A glutamine, set in a helix between a proline and a tyrosine, lies within reach of both chains of the antibody Fv studied here. It belongs to the target, a DNA-binding XRE family transcriptional regulator from Micrococcales. All structures and binding effects below are predicted by computation, and none has been measured at the bench.

Target sequence: MTPQDDAPTTRKPALWRELVGEQLRGRRESRDESLRSVAKRAGVSPQYLSEVERGIKEPSSEILAAIGASLDASLLDLTAGVARRLHGDAVAARRGEYRLAA

Starting Fv: VH: QVQLVQSGAEVKKPGSSVKVSCEASGVSISNFAFSWVRQAPGQGLEWMGGIILRLGEINYAQKFQGRVTITADGLTSTVYMELSRLRSEDTAVYFCARSPEESDYDAFNLGIWGQGTMVTVSA VL: DIQMTQSPSSLSASVGDRVTITCRASQSIDGFVNWYQQKPGKAPSLLIFSADELQSGVPSRFSGSGSGTDFTLTISSLQPEDFATYYCQQTYNSPSTFGQGTKVEIK

Co-folded model of the target and the binder:
């Protein structure tokens, strides 16, 4: 990709609830589990879990822990996943600025 | 089993407010979600808003934002809906409805319904 | 807001008929559809939730199917007590929205 001045202003930063929702959805899908099955174990409705995964709802710490436990995901697992995603976004942005200089 | 008993019919003038009550007989409301749905004469169903008591969360349909207020009183096991600045097109039957299960964290699953409250808005 | 379009708006049928009512969402809503029955002068009652799950106490002649945008309520053998208006509801996004209703009448 050629080096260009990217206009920084049109891309909305990802929200925490969106990033953690992505982590939860990715983990559930990788385990081939339904919303219904996971929601039952976590003590929430399938609709609520779907909204959390889509970043529409921000669960309390207790509810997030229950959903995570249902997916064998610790707080560390979830926060590390978010950090890796944010790091990857930062790396991609720098490459877009310097591509083709080599 | 669980019954939702709503307050009686009301006749209101345009510009006024109405507050409808919905009492859950013999049970705590604190772990359930409640919604308000209205139905104008001869028309379909329209979701107005809901309260998720376990989360302390209230959501309103944008159409009613600023005019509708949903509250709850855990001591009396009663949920309320107040609609302000009434217009003739607000004439409808107003239903409260409760989620069927304590694990429901949204107000969209309407398993138990009140009998409805007719609100008539006329000059 | 997600629009729910029911078809047909009304139908006439005889006792014993198989009745099919469809509902289409303006966007994908996964399986987050409920179906309700309403008789004149009464509150609605929940028949089906999550597209295909029967609410407790609902006769097995009622069934739901579909995912994504297209959903169906089927009554396999219509009974006299089934003459009513039926509504679909999306439960995917706030505000929750209903279809316009399908009135099932005696032929």
């Amino acid at each position: 990709m050629t080096p260009q001045d990217d206009a920084p202003t049109t891309r909305k930063p990802a929200l925490w609830r969106e990033l953690v929702g992505e982590q939860l959805r990715g983990r559930r899908e990788s385990r081939d589990e339904s919303l219904r099955s996971v929601a039952k174990r976590a003590g929430v409705s399938p609709q609520y879990l779907s909204e959390v995964e889509r970043g529409i709802k921000e669960p309390s710490s207790e509810i997030l822990a229950a959903i995570g436990a249902s997916l064998d995901a610790s707080l560390l697992d979830l926060t590390a996943g978010v950090a890796r995603r944010l790091h990857g976004d930062a790396v991609a942005a720098r490459r877009g600025e310097y591509r083709l200089a080599a | 089993q669980v019954q939702l008993v709503q307050s009686g019919a009301e006749v209101k003038k345009p510009g006024s407010s109405v507050k409808v009550s919905c009492e859950a007989s013999g049970v705590s409301i604190s772990n359930f979600a409640f919604s308000w749905v209205r139905q104008a004469p001869g028309q379909g169903l329209e979701w107005m808003g809901g309260i998720i008591l376990r989360l302390g969360e209230i959501n309103y349909a944008q159409k009613f934002q600023g005019r509708v207020t949903i509250t709850a009183d855990g001591l009396t096991s009663t949920v309320y809906m107040e609609l302000s600045r009434l217009r003739s097109e607000d004439t409808a039957v107003y239903f409260c409805a409760r989620s069927p299960e304590e694990s429901d964290y949204d107000a969209f699953n309407l398993g138990i319904w009140g009998q409805g409250t007719m609100v008539t808005v006329s000059a | 807001d997600i629009q729910m379009t029911q078809s047909p708006s009304s139908l006439s049928a005889s006792v014993g008929d198989r009745v099919t009512i469809t509902c289409r969402a303006s966007q994908s809503i996964d399986g987050f559809v409920n179906w309700y029955q309403q008789k004149p002068g009464k509150a609605p009652s929940l028949l089906i939730f999550s597209a295909d799950e029967l609410q407790s106490g609902v006769p097995s002649r009622f069934s739901g199917s579909g995912s994504g945008t297209d959903f169906t309520l089927t009554i396999s053998s219509l009974q006299p007590e089934d003459f009513a208006t039926y509504y679909c509801q999306q439960t995917y996004n706030s505000p929750s929205t209903f279809g316009q209703g399908t009135k099932v009448e005696i032929k």

HC and LC mark the binder's heavy and light chains, each numbered sequentially. Every mutant is made from, and compared with, the best design so far, called the template.

At the start, HC Glu57 forms a salt bridge with target Lys57. In CDR-H3, HC Ser103 shares a backbone hydrogen bond with target Ser45, and HC Tyr105 rests against target Val44, Tyr48 and Ile63. HC Asp106 lies against the glutamine, target Gln47, with the like charge of target Glu51 nearby. LC Phe32 covers target Leu35, Pro46, Gln47 and Ser50. LC Asp52 and Glu53 pair with target Arg36, while LC Tyr92 and Asn93 hydrogen-bond to target Arg54.

With HC L55Y, the binder is predicted to grip the target worse. HC Leu55, in CDR-H2, only grazes target Tyr48 and Ile63. The mutant cannot be placed reliably on the target, so its contacts are unknown, but a larger, more rigid ring may fit poorly here. The template stays.

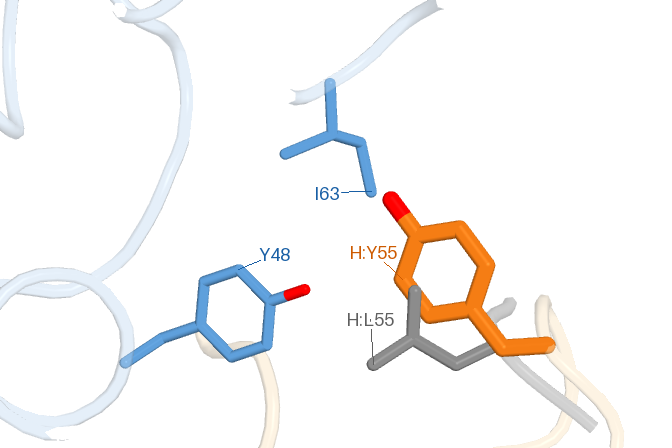
HC L55Y overlaid on the template's pose near target Tyr48 and Ile63, with the old side chain in gray, the new one in orange and target residues in blue. Only one of the repeated predictions is pictured each time, with dashes for its possible hydrogen bonds; the text follows the consensus of the predictions, so the two can differ.

The computed effect of HC E57D on binding is detrimental. HC Glu57, also in CDR-H2, lies along target Lys57 and pairs with its charge. Aspartate keeps the charge but is one methylene shorter, and it may lack the reach. The mutant has no dependable pose to confirm this and is dropped.

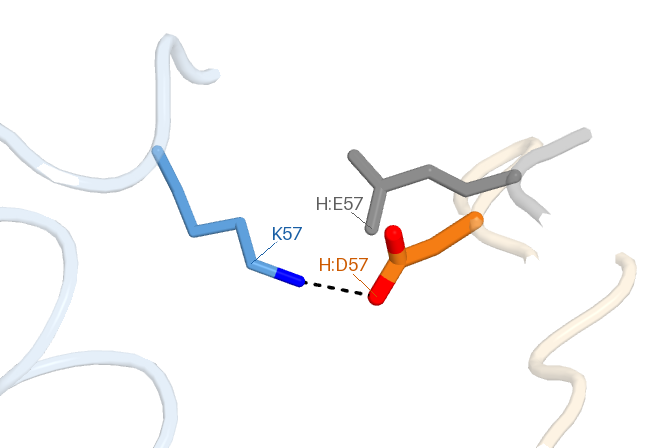
HC E57D beside target Lys57.

When it comes to LC Y92F, predicted binding gets much worse. LC Tyr92, in CDR-L3, leans on target Arg54 and hydrogen-bonds to it through the backbone. Phenylalanine lacks only the hydroxyl and could in principle do both, yet the mutant's position on the target is uncertain. The contacts do not explain the loss, and the template is unchanged.

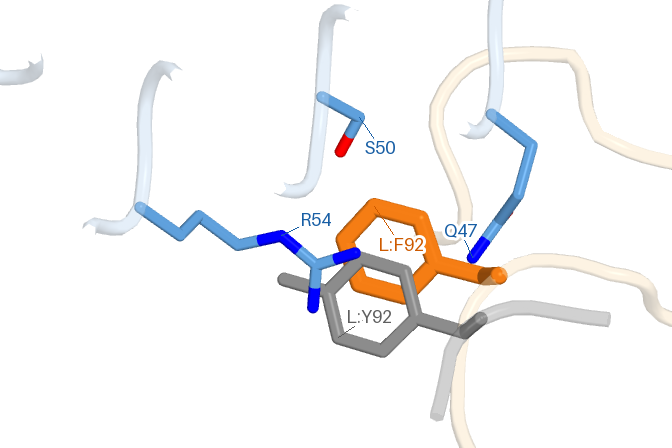
LC Y92F with target Gln47, Ser50 and Arg54.

LC T91Q is worth a look, because it improves modelled binding. This CDR-L3 position only brushes target Gln47, both as threonine and as the longer glutamine. Either side chain is polar enough to suit a neighbouring amide, and no new contact accounts for the gain. The mutant becomes the template.

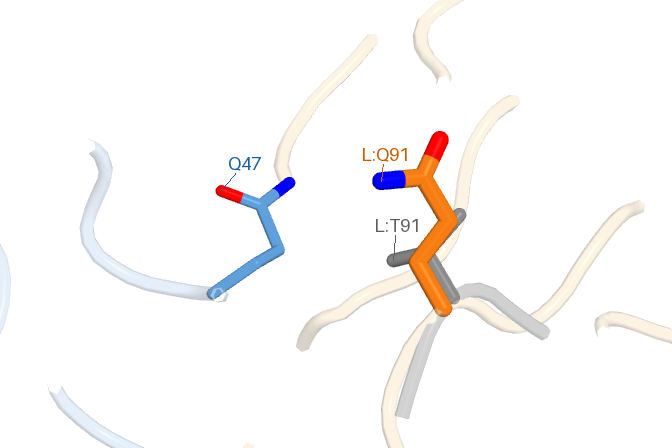
LC T91Q next to target Gln47.

With LC Y92I, the binder is expected to bind far less tightly. The flat ring that lies against target Arg54 gives way to a branched aliphatic side chain, and no reliable pose emerges. Isoleucine may be a poor partner for arginine, although loss of a ring cannot explain the earlier phenylalanine result. LC Tyr92 stays in the template.

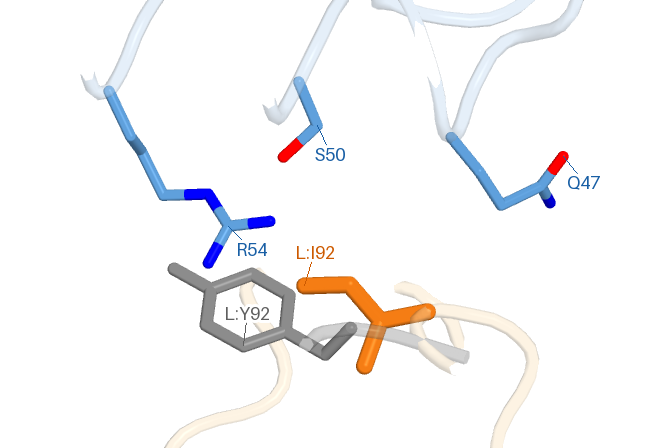
LC Y92I with target Gln47, Ser50 and Arg54.

With HC N59P, HC A107T, LC S50L and LC Y92F together, the binder is predicted to grip the target better. The clearest change is in CDR-L2, where LC Ser50 has only a glancing contact with target Arg36. LC Leu50 makes a backbone hydrogen bond to that arginine and sets its nonpolar side chain against target Pro46. HC Pro59 gives up the asparagine's faint contact with target Lys57, while nearby HC Glu57 gains packing against that lysine. HC Thr107, like the alanine, only skims target Ser45 and Gln47.

LC Phe92 keeps the tyrosine's backbone hydrogen bond and packing with target Arg54, so a mutation that fares badly alone is tolerated in this background. The leucine is a plausible source of the gain, but no mutation is isolated. All four enter the template, joining LC Gln91.

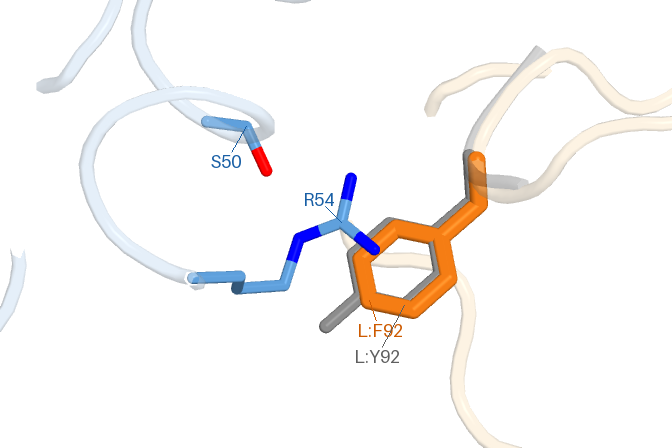
LC Y92F, one of the combined mutations, with target Ser50 and Arg54.

The predicted effect of combining HC D106L, LC D30Q, LC L50M and LC D52I is strongly detrimental. In the current template, HC Asp106 hydrogen-bonds to target Ser45 and its backbone, and rests against Ser45 and Tyr48. LC Asp30, in CDR-L1, sits at the fringe by target Arg25 and Ser50. LC Leu50 meets target Arg36 and Pro46, and LC Asp52 pairs with Arg36. The mutant has no trustworthy pose. Replacing two engaged carboxylates with hydrocarbon is a likely cost, but the blame cannot be divided, and the whole set is discarded.

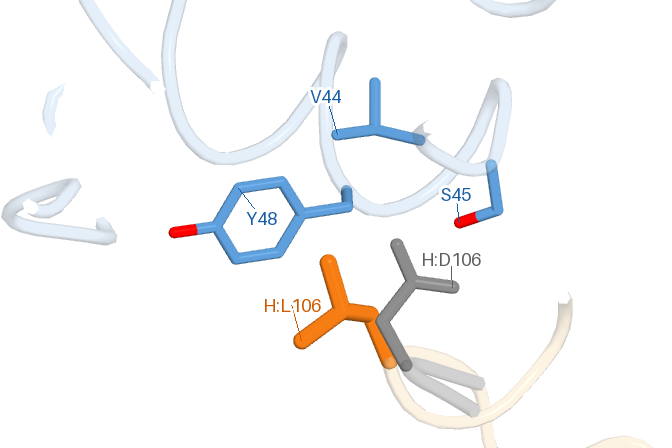
HC D106L overlaid on the template's pose, with target Val44, Ser45 and Tyr48.

As for LC F32Y, modelled binding gets much worse. LC Phe32, in CDR-L1, fits against target Leu35, Pro46, Gln47 and Ser50, a partly nonpolar patch. An added hydroxyl needs room and a hydrogen-bond partner, and it may find neither. This remains an inference, since the mutant's placement is unresolved. The template keeps phenylalanine.

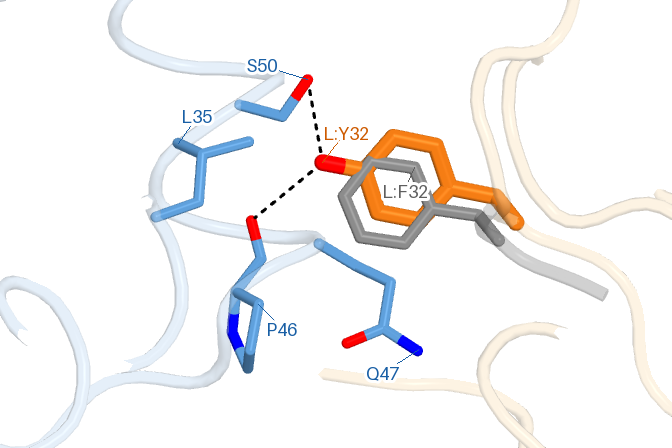
LC F32Y with target Leu35, Pro46, Gln47 and Ser50.

HC T107S is worth a look, because it impairs predicted binding. HC Thr107, in CDR-H3, lightly contacts target Ser45 and Gln47, and serine retains only the touch on Gln47. Larger changes appear elsewhere. HC Leu55 and Glu57 lose their packing against target Tyr48 and Lys57, respectively, and HC Tyr105 loses a hydrogen bond to the backbone of target Gly43, though LC Glu53 gains packing against target Arg36. The threonine's methyl group may help seat the heavy-chain loops, and it is retained.

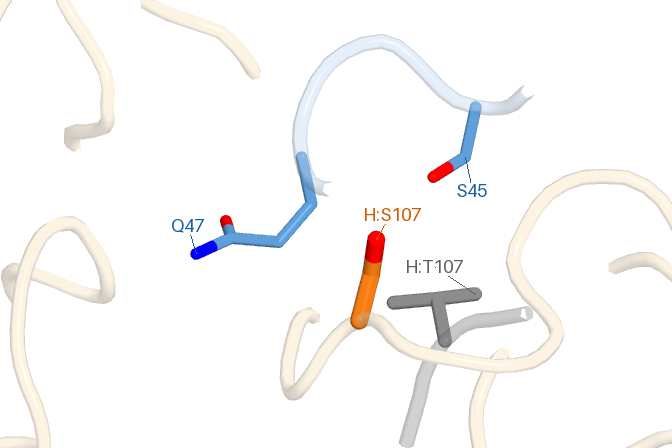
HC T107S near target Ser45 and Gln47.

With HC D106L alone, the binder is expected to bind far less tightly. Leucine still lies against target Tyr48, but the aspartate's hydrogen bonds and packing with target Ser45 are gone. New packing between LC Glu53 and target Arg36 does not compensate. The two side chains are similar in shape, which suggests that this loop serine calls for a hydrogen-bond acceptor. This mutation could also account for much of the earlier loss in the combination that contains it. The template stands.

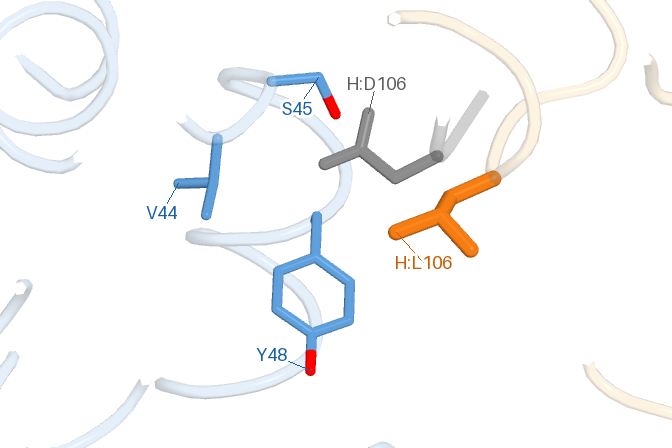
HC D106L with target Val44, Ser45 and Tyr48.

With LC N93S, the binder is predicted to grip the target much worse. Both asparagine and serine at this CDR-L3 position hydrogen-bond to target Arg54, so the local contact does not explain the drop. Across the interface, HC Asp106 loses its packing with target Ser45 and its bond to that residue's backbone, and HC Tyr105 loses its bond to target Gly43. HC Thr107 and LC Glu53 gain packing against target Gln47 and Arg36, respectively. The shorter serine may keep its bond only by shifting the whole Fv. The mutant is set aside.

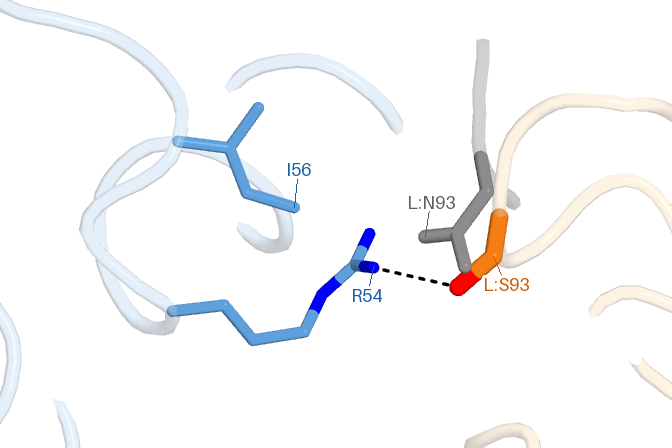
LC N93S beside target Arg54 and Ile56.

The computed effect of LC Q91T, a return to the starting residue, is favorable. In the present template, LC Gln91 has a backbone hydrogen bond with target Gln47. Threonine also hydrogen-bonds to Gln47, and CDR-H3 joins in: HC Thr107 settles against that glutamine and HC Asn109 forms a hydrogen bond to it. The bond from HC Tyr105 to target Gly43 is lost. Since the opposite swap is favored earlier, the preference seems to depend on the surrounding residues, with the smaller threonine perhaps now leaving room for CDR-H3. This mutant becomes the template.

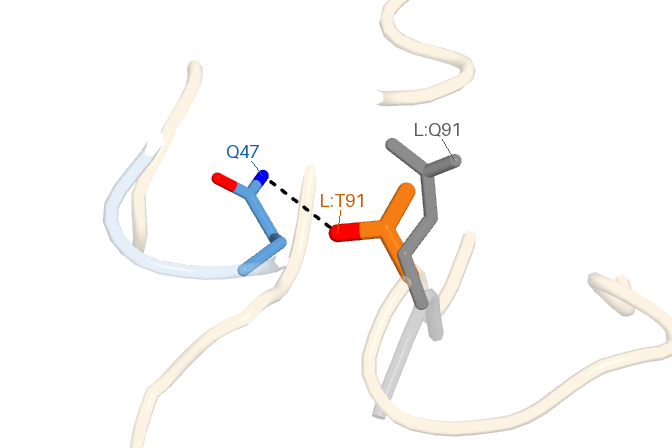
LC Q91T next to target Gln47.

When it comes to LC D30Q, D52W, T91M and F92N together, predicted binding gets much worse. LC Gln30 gains a hydrogen bond to target Ser50, but the other positions each give something up. LC Trp52 lies against target Arg36 without the aspartate's salt bridge. LC Met91 merely grazes target Gln47, and the bond from HC Asn109 to Gln47 disappears too. LC Asn92 keeps the backbone bond to target Arg54 but lacks the ring's packing. Any of these losses could contribute, and none of the mutations is kept.

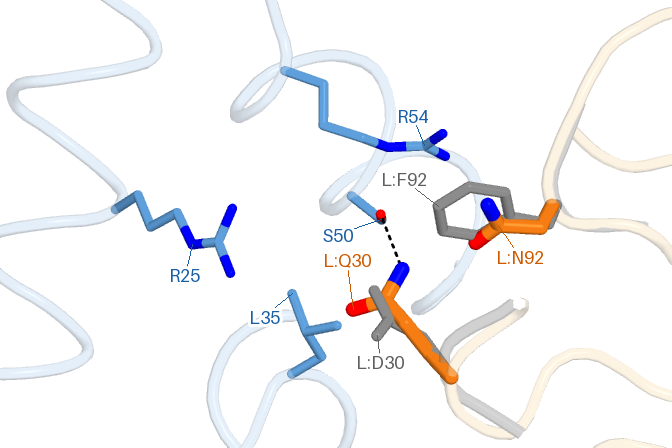
LC F92N and LC D30Q with target Arg25, Leu35, Ser50 and Arg54.

The set of HC L55K, LC F32G, LC E53S and LC F92Y is worth a look, because it sharply impairs modelled binding. It puts a charge where HC Leu55 now rests against target Tyr48, removes the LC Phe32 ring from its patch, takes away the carboxylate that LC Glu53 offers target Arg36, and restores a hydroxyl near target Arg54. No reliable pose results. The gap left by glycine is an obvious suspect, though it is not tested alone. The template is unchanged.

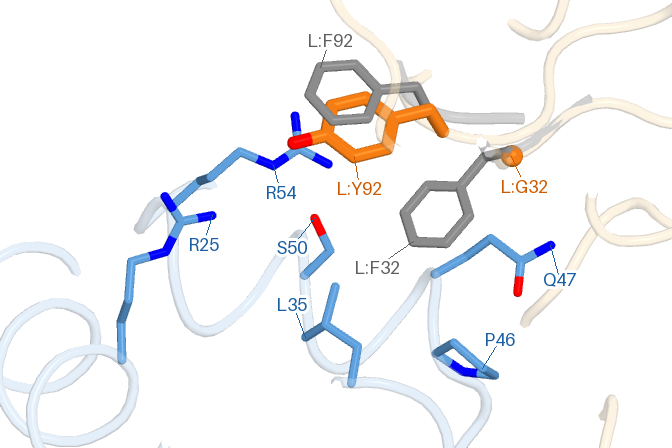
LC F32G and LC F92Y overlaid on the template's pose, with target Arg25, Leu35, Pro46, Gln47, Ser50 and Arg54.

With LC D30H, the binder is expected to bind less tightly. The aspartate's marginal contacts with target Arg25 and Ser50 are exchanged for an equally marginal one with target Leu35. Such light contacts explain little, although a negative charge near Arg25 may help at a distance. LC Asp30 stays.

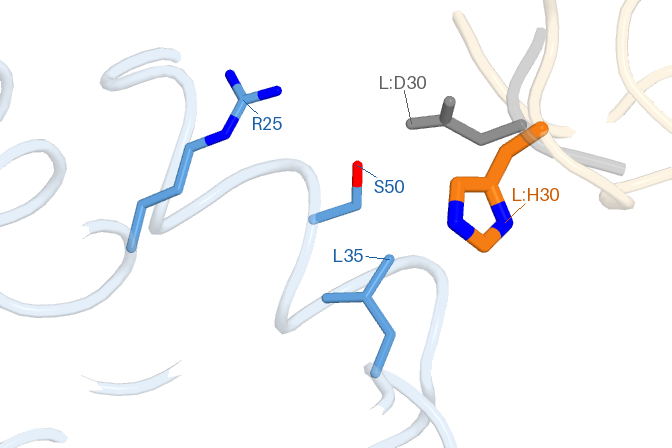
LC D30H with target Arg25, Leu35 and Ser50.

The best design overall is the template produced by LC Q91T. It differs from the start by HC N59P, HC A107T, LC S50L and LC Y92F. It is predicted to bind far better than the starting Fv, though its modelled interface is only moderately certain.

Final Fv: VH: QVQLVQSGAEVKKPGSSVKVSCEASGVSISNFAFSWVRQAPGQGLEWMGGIILRLGEIPYAQKFQGRVTITADGLTSTVYMELSRLRSEDTAVYFCARSPEESDYDTFNLGIWGQGTMVTVSA VL: DIQMTQSPSSLSASVGDRVTITCRASQSIDGFVNWYQQKPGKAPSLLIFLADELQSGVPSRFSGSGSGTDFTLTISSLQPEDFATYYCQQTFNSPSTFGQGTKVEIK

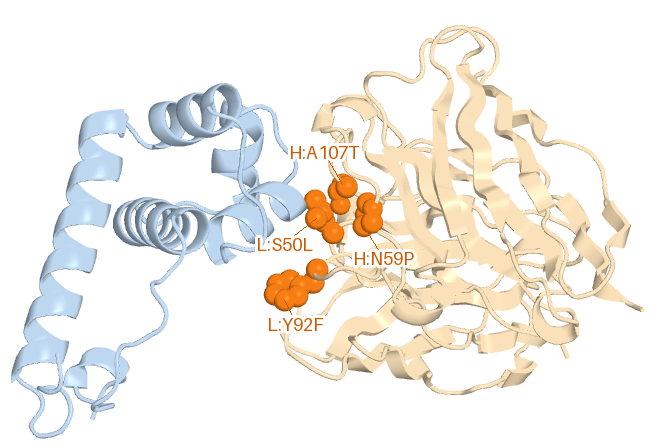
The whole final complex, with the target in pale blue, the binder in pale orange and the side chains that differ from the start as orange spheres.

For this target, the predictions favor nonpolar contacts interleaved with well-placed polar ones. The patch around target Leu35 and Pro46 suits an unsubstituted phenyl ring at LC 32, with LC Leu50 also meeting the proline. Target Ser45 calls for the hydrogen-bonding aspartate at HC 106, and target Tyr48 accepts leucine at HC 55. Target Gln47 is served by compact polar residues, HC Thr107, HC Asn109 and LC Thr91, though the choice at LC 91 depends on its background.

Among the basic residues, target Lys57 favors the reach of glutamate at HC 57, and target Arg36 pairs with LC Asp52 and Glu53, whose replacement is tested only in combinations. Target Arg54 is best met by asparagine at LC 93 and an aromatic ring at LC 92, where phenylalanine is favored only in company with other mutations.

The predictions argue against tyrosine at LC 32 or HC 55, a hydrophobic replacement for HC Asp106, isoleucine at LC 92, histidine at LC 30, and shortening HC Glu57, HC Thr107 or LC Asn93. Even a conservative swap that keeps its own hydrogen bond can cost predicted contacts on the other chain.